Fitting an antibody Fv to an acidic strand of acylphosphatase

This site on acylphosphatase posed a mixed chemical problem. An exposed strand offered aspartates and backbone groups, which need hydrogen-bond partners once water is displaced, while a neighbouring helix presented hydrophobic side chains among polar ones.

Target sequence: MIGSHISIYGEVQGSGFRSWAKEESLKLNLSGWARKASDGSIEIFVQGEQESVNSFISLCWDGPSFAHVDDVLAQDGQHDEGLVGFEIY

Starting Fv: VH: DVQLVESGGGLVQPGGSLRLSCTVSGITSGKYSVTWVRQAPGKGLEYIGYIDPSSSASYADSVKGRFTISKDTSKNTVYLQMNSLRAEDTAVYYCARGQKNYANFSLWGQGTLVTVSS VL: DIQMTQSPSTLSASVGDRVTITCQSSQNLGLLNGLSWYQQKPGKAPKLLIYWASNLQSGVPSRFSGSGSGTEFTLTISSLQPDDFATYYCAGGNDYSPLTFGQGTKLEIK

All structures were computed, and effects on binding were estimated from those models, with nothing measured. Binder residues are marked VH or VL, unmarked residues belong to the target, and numbering is sequential along each chain. Each variant was made from the best design so far, called the template.

1. Leucine went in place of VH Arg97, which hydrogen-bonded to the Asp70 backbone, and tyrosine in place of VL Leu31, which lay against Ile2 and bonded to Asp76 through its backbone. The pair was predicted to diminish binding sharply. No reliable pose emerged, so the cause was uncertain, though removing a positive charge beside an acidic strand may have been costly.

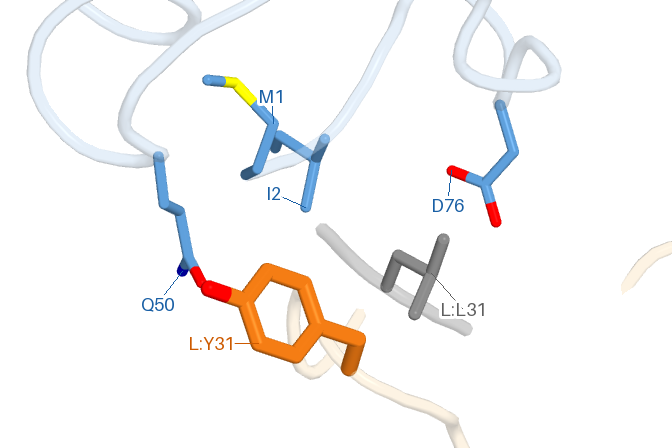
Tyrosine (orange) in place of VL Leu31 (gray), overlaid on the template's pose, with target Met1, Ile2, Gln50 and Asp76 in blue. Dashes in these pictures mark polar contacts in a single prediction; a bond that most other predictions lack is treated as absent in the text.

2. This variant had serine in place of VH Tyr102, which grazed Ala74, Gln75 and Asp76, and threonine in place of VL Asn55, which grazed Asn54. It was predicted to boost binding and became the template. Neither new residue made a lasting contact, leaving the gain without an obvious explanation.

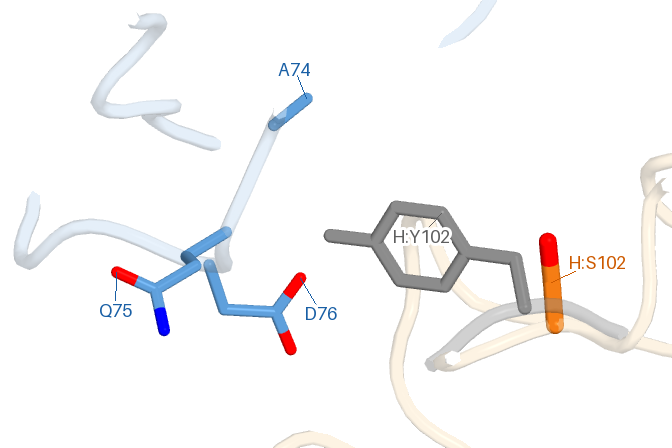
Serine in place of VH Tyr102, with target Ala74, Gln75 and Asp76.

3. Lysine in place of VH Gln99 came with isoleucine in place of VL Leu31. The glutamine had touched Ala74 and bonded to its backbone, while the leucine rested on Ile2. Predicted binding was greatly diminished. The lysine met Leu73 and the isoleucine touched Ile2 and Gln50, but the Ala74 bond disappeared, VL Leu32 left Ile2, and VL Asp95 lost its bond to the Asp76 backbone. A looser hold on the strand may have been responsible.

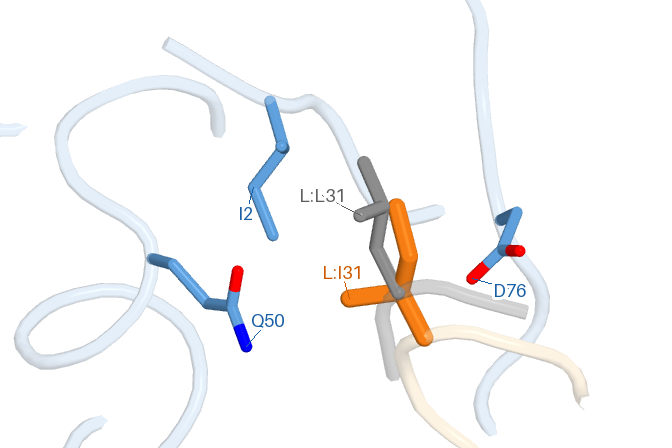
Isoleucine in place of VL Leu31, with target Ile2, Gln50 and Asp76.

4. Phenylalanine went in place of VH Ser33, whose backbone and hydroxyl both bonded to Asp71, and glutamine in place of VH Tyr50, which brushed Leu73. Together they were predicted to diminish binding severely. The phenylalanine kept the backbone bond and covered Asp71 and Leu73, both of which VH Pro53 lost, while the glutamine found no stable partner. The ring probably crowded a spot suited to a small hydrogen-bond donor.

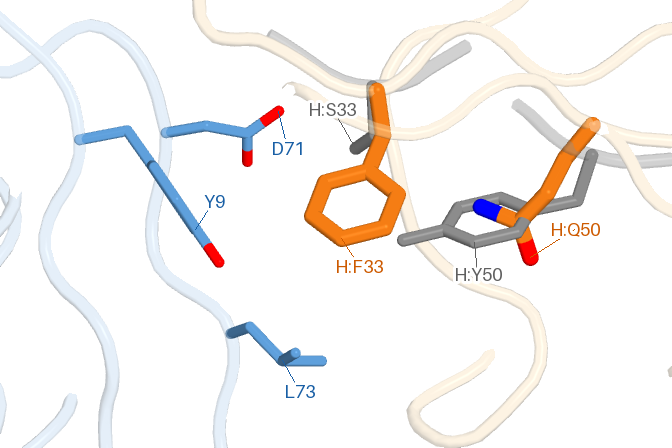
Phenylalanine in place of VH Ser33 and glutamine in place of VH Tyr50, with target Tyr9, Asp71 and Leu73.

5. The replacements were serine in place of VH Asn104 and glutamate in place of VL Gln57, two residues with no consistent target contact. The model predicted a boost in binding, and both were carried forward. The new residues also stayed clear of the target, and VL Leu32 lost Ile2 and Ser4, so the contacts did not explain the improvement.

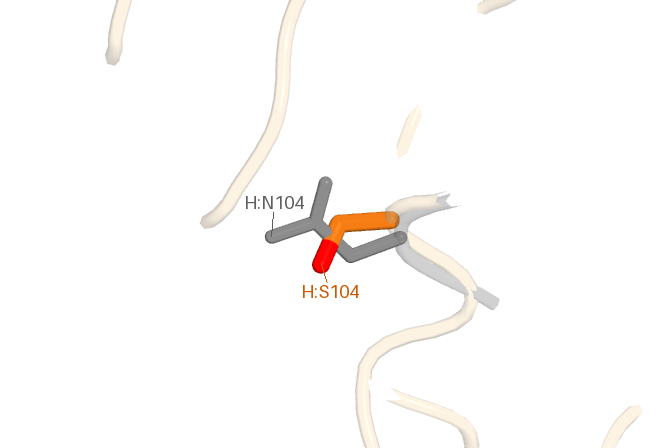
Serine in place of VH Asn104, with no target residue near enough to draw.

6. Leucine was put in place of VH Ser33, the partner of Asp71, and histidine in place of VH Tyr50, at the edge of Leu73. A large loss of binding was predicted. The leucine retained the backbone bond and leaned on Leu73, the histidine made no lasting contact, and VH Pro53 lost Asp71. Hydrophobic contact was apparently a poor exchange for the hydroxyl's bond, although the histidine may have shared the blame.

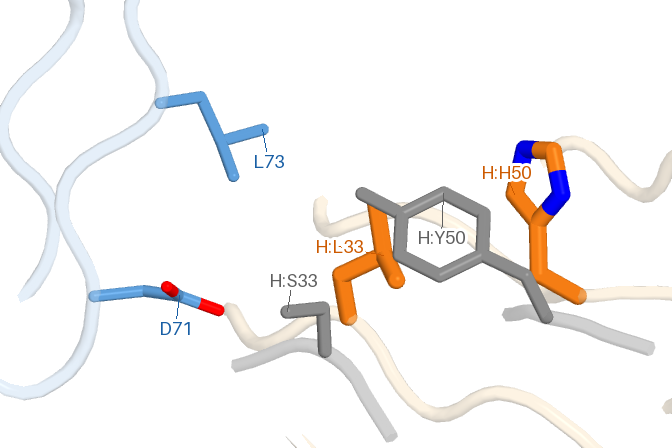
Leucine in place of VH Ser33 and histidine in place of VH Tyr50, with target Asp71 and Leu73.

7. Isoleucine went in place of VH Ser29, which sat against Gly10 and bonded to Asp70 through backbone and side chain, and methionine in place of VL Trp52, which covered Asn54 and Ile57. Modelled binding diminished steeply, and the Fv could not be placed with confidence. Losing either the hydroxyl at the strand or the broad ring on the helix could have accounted for this.

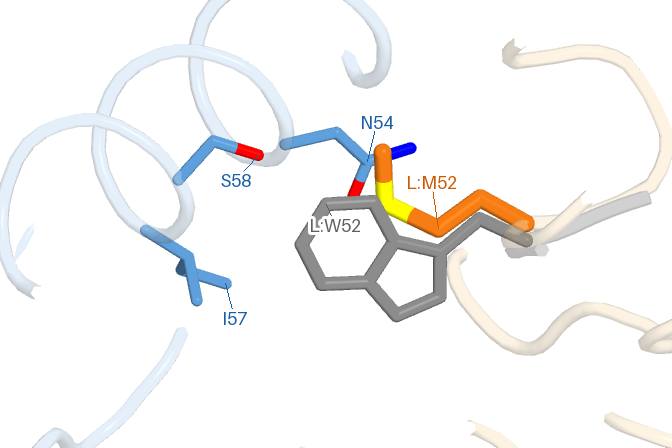
Methionine in place of VL Trp52, overlaid on the template's pose, with target Asn54, Ile57 and Ser58.

8. This variant carried glycine in place of VH Ser33, which bonded to Asp71, and aspartate in place of VL Asn33, which skimmed Gln50. It was predicted to diminish binding greatly and gave no trustworthy pose. Glycine offered the carboxylate no side-chain donor, and the added negative charge may have been unwelcome near an acidic surface.

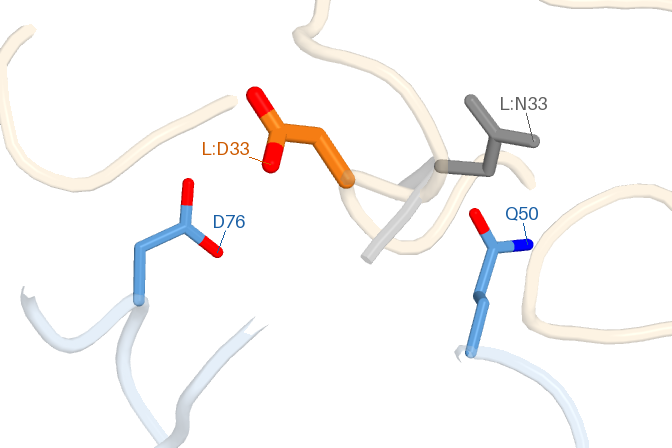
Aspartate in place of VL Asn33, overlaid on the template's pose, with target Gln50 and Asp76.

9. Phenylalanine in place of VH Tyr50, which brushed Leu73, accompanied glutamine in place of VH Arg97, which bonded to the Asp70 backbone. The prediction was for much diminished binding. The glutamine preserved that bond and the phenylalanine had no firm contact, so little changed visibly. The arginine's charge near Asp70 and Asp71 may have mattered, as may the tyrosine's hydroxyl.

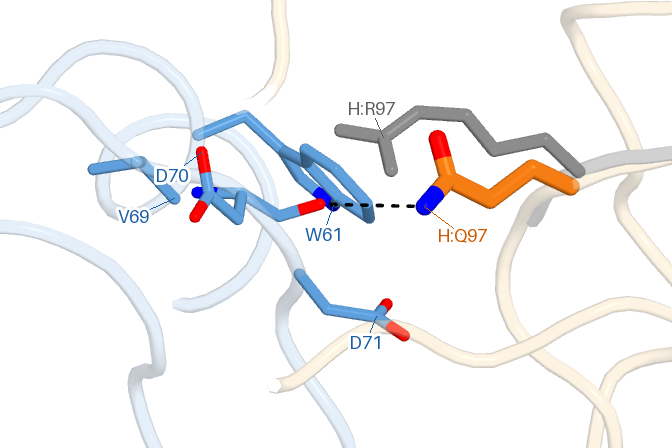
Glutamine in place of VH Arg97, with target Trp61, Val69, Asp70 and Asp71.

10. Asparagine went in place of VH Tyr32, which lightly touched Asp70 and Asp71, and isoleucine in place of VH Pro53, which nestled against Tyr9, Asp71 and Leu73. Computed binding fell far below the template's, with no dependable pose to inspect. Proline's compact, rigid ring may have fitted that spot particularly well, and the tyrosine may have supported its own loop.

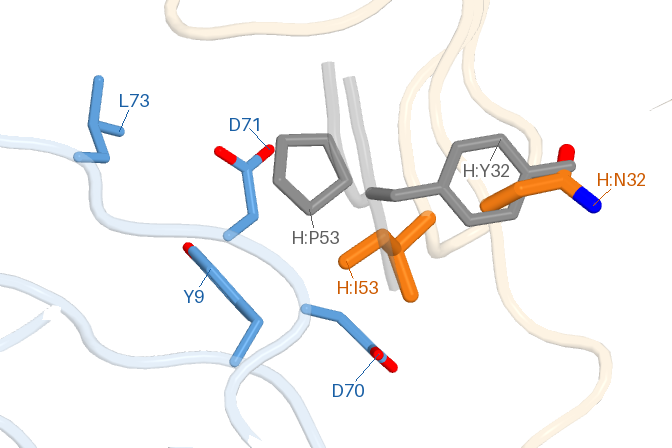
Isoleucine in place of VH Pro53 and asparagine in place of VH Tyr32, with target Tyr9, Asp70, Asp71 and Leu73.

11. Asparagine in place of VH Ser33 was paired with alanine in place of VH Gly98. The serine had bonded to Asp71, which the glycine only just reached. These replacements were predicted to diminish binding heavily. The asparagine kept both kinds of bond to Asp71 and the alanine grazed Trp61 and Asp71, but VH Pro53 lost Leu73 and VL Leu31 lost its bond to Asp76. Even modest extra bulk here seemed to shift the Fv.

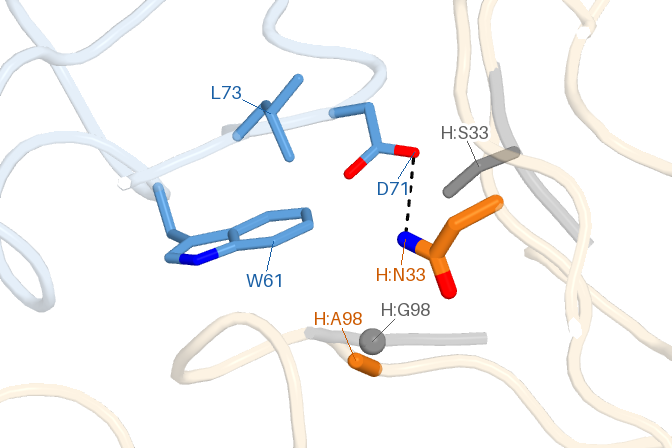
Asparagine in place of VH Ser33 and alanine in place of VH Gly98, with target Trp61, Asp71 and Leu73.

12. Phenylalanine went in place of VH Tyr32, which skimmed Asp70 and Asp71, and methionine in place of VH Gln99, which in this template only brushed Trp61, Val72, Leu73 and Ala74. Predicted binding was boosted, making this the new template. The phenylalanine kept the same light contacts, while the methionine settled against Ile57 and Trp61. A flexible nonpolar chain plausibly suited that hydrophobic helix face, though neither replacement was tested alone.

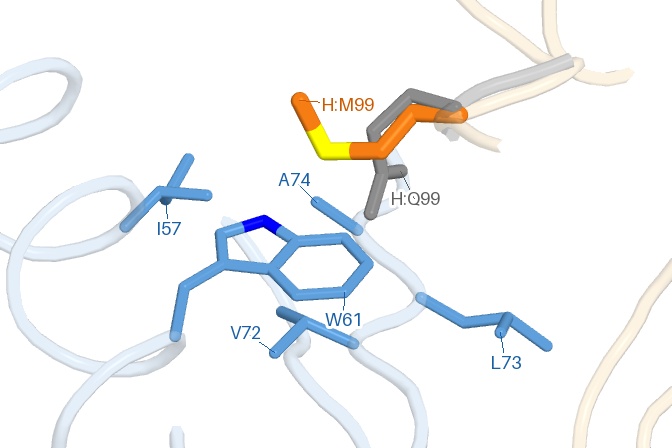
Methionine in place of VH Gln99, with target Ile57, Trp61, Val72, Leu73 and Ala74.

13. This variant had lysine in place of VL Gly30, which grazed Asp76, and tyrosine in place of VL Asp95, which touched Gln75 and bonded to the Asp76 backbone despite their like charges. It was predicted to diminish binding. The lysine reached Asp76, the tyrosine kept Gln75, and VH Arg97 gained a salt bridge with Asp71. However, VL positions 31 and 95 both lost their hydrogen bonds to Asp76, which probably outweighed the better charge match.

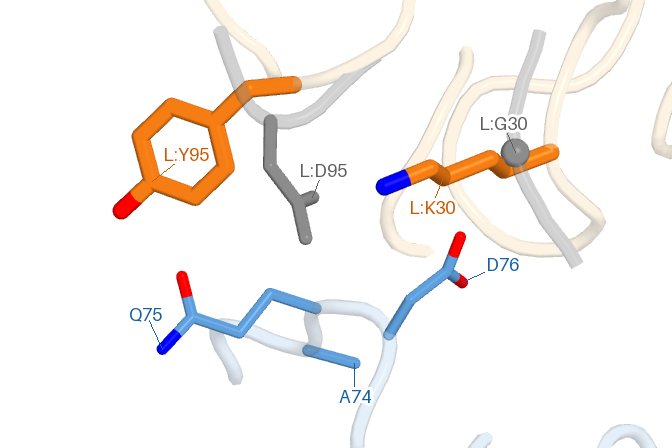
Tyrosine in place of VL Asp95 and lysine in place of VL Gly30, with target Ala74, Gln75 and Asp76.

14. Threonine was put in place of VH Ser29, which touched Gly10 and bonded to Asp70, and leucine in place of VH Phe32, which skimmed Asp70 and Asp71. Binding was expected to diminish greatly. The threonine reproduced the serine's contacts and the leucine still grazed Asp71, while VL Asp95 left Gln75. These small changes explained little, but the added methyl or the missing ring may have disturbed CDR-H1.

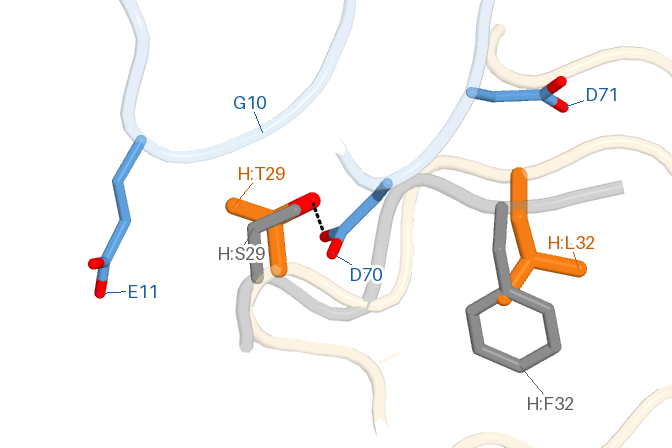
Threonine in place of VH Ser29 and leucine in place of VH Phe32, with target Gly10, Glu11, Asp70 and Asp71.

15. Leucine went in place of VL Gly30, at the fringe of Asp76, and tryptophan in place of VL Leu31, which touched Ile2 and Asp76 and made a backbone bond to the latter. Modelled binding was diminished. The new leucine had no stable contact, while the tryptophan spread over Ile2, Ser4, Gln50, Val53 and Asn54. Both VL hydrogen bonds to Asp76 were lost again, suggesting that broader packing could not replace them.

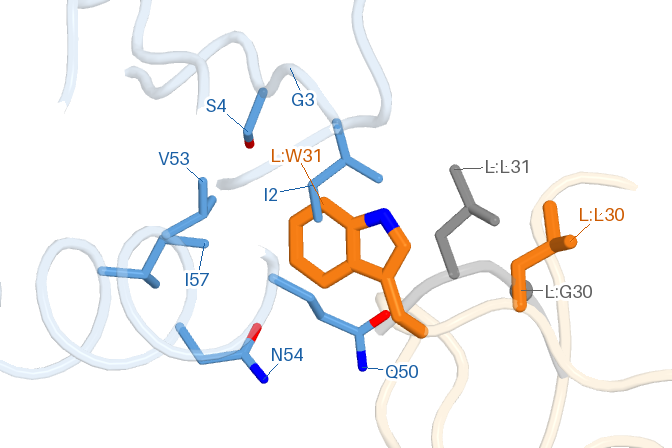
Tryptophan in place of VL Leu31 and leucine in place of VL Gly30, with the template overlaid on the variant's pose near target Ile2, Ser4, Gln50, Val53 and Asn54.

16. Alanine in place of VH Pro53, which lay against Tyr9, Asp71 and Leu73, came with phenylalanine in place of VH Arg97, which bonded to the Asp70 backbone. The combination was predicted to diminish binding severely, and its pose was unresolved. Alanine probably filled the proline's niche poorly, and phenylalanine could supply neither a charge nor a side-chain donor.

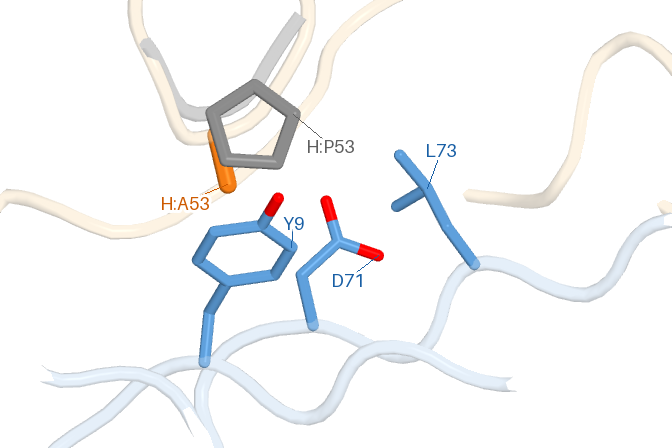
Alanine in place of VH Pro53, overlaid on the template's pose, with target Tyr9, Asp71 and Leu73.

17. Glycine went in place of VH Ile27, which rested on Asp70, and threonine in place of VH Ser29, which touched Gly10 and bonded to Asp70. Predicted binding diminished sharply. The threonine again kept the serine's contacts, whereas the glycine only skimmed His68 and Asp70. Lost packing and a floppier loop were plausible causes, but a penalty from threonine's branching could not be excluded.

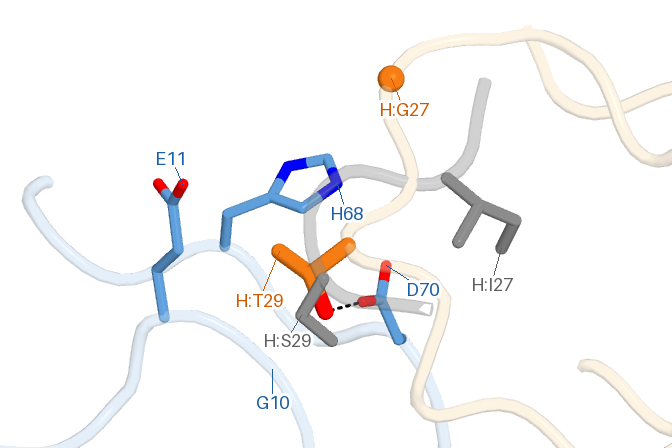
Threonine in place of VH Ser29 and glycine in place of VH Ile27, with target Gly10, Glu11, His68 and Asp70.

The best design was variant 12, which had a confidently modelled interface and was predicted to boost binding greatly over the start. It carried VH Phe32, VH Met99, VH Ser102, VH Ser104, VL Thr55 and VL Glu57.

Final Fv: VH: DVQLVESGGGLVQPGGSLRLSCTVSGITSGKFSVTWVRQAPGKGLEYIGYIDPSSSASYADSVKGRFTISKDTSKNTVYLQMNSLRAEDTAVYYCARGMKNSASFSLWGQGTLVTVSS VL: DIQMTQSPSTLSASVGDRVTITCQSSQNLGLLNGLSWYQQKPGKAPKLLIYWASTLESGVPSRFSGSGSGTEFTLTISSLQPDDFATYYCAGGNDYSPLTFGQGTKLEIK

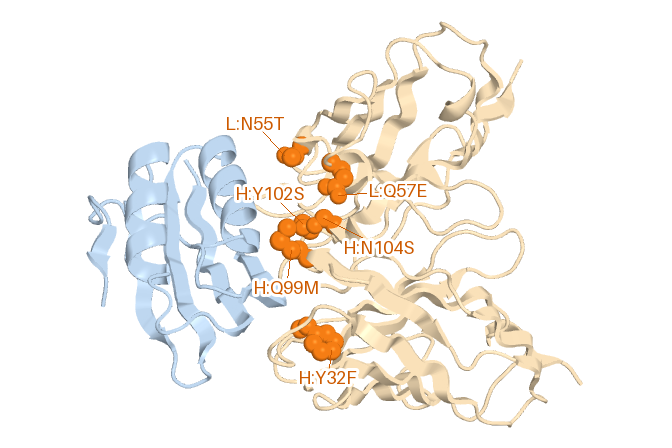
The final complex, with the target pale blue, the binder pale orange and the side chains that differ from the start as orange spheres.

The predictions favored a binder that hydrogen-bonded along the acidic strand. That meant small hydroxyl side chains, with VH Thr28 and VH Ser29 at Asp70 and VH Ser33 at Asp71, and a positive VH Arg97 at the Asp70 backbone. Farther along, VL Asp95 and the VL Leu31 backbone held Asp76. Around these bonds, the models favored closely fitted nonpolar groups: VH Ile27 over Asp70, compact VH Pro53 against Tyr9 and Leu73, VL Leu31 on Ile2, and flexible VH Met99 and aromatic VL Trp52 on the helix around Ile57.

Because replacements came in pairs, each positional preference remained an inference. With that caveat, the predictions argued against enlarging or removing the side chain of VH Ser33, branching at VH position 29, losing the ring at VH position 32, replacing VH Tyr50 or VH Pro53, neutralizing VH Arg97, and trading the Asp76 hydrogen bonds for extra packing.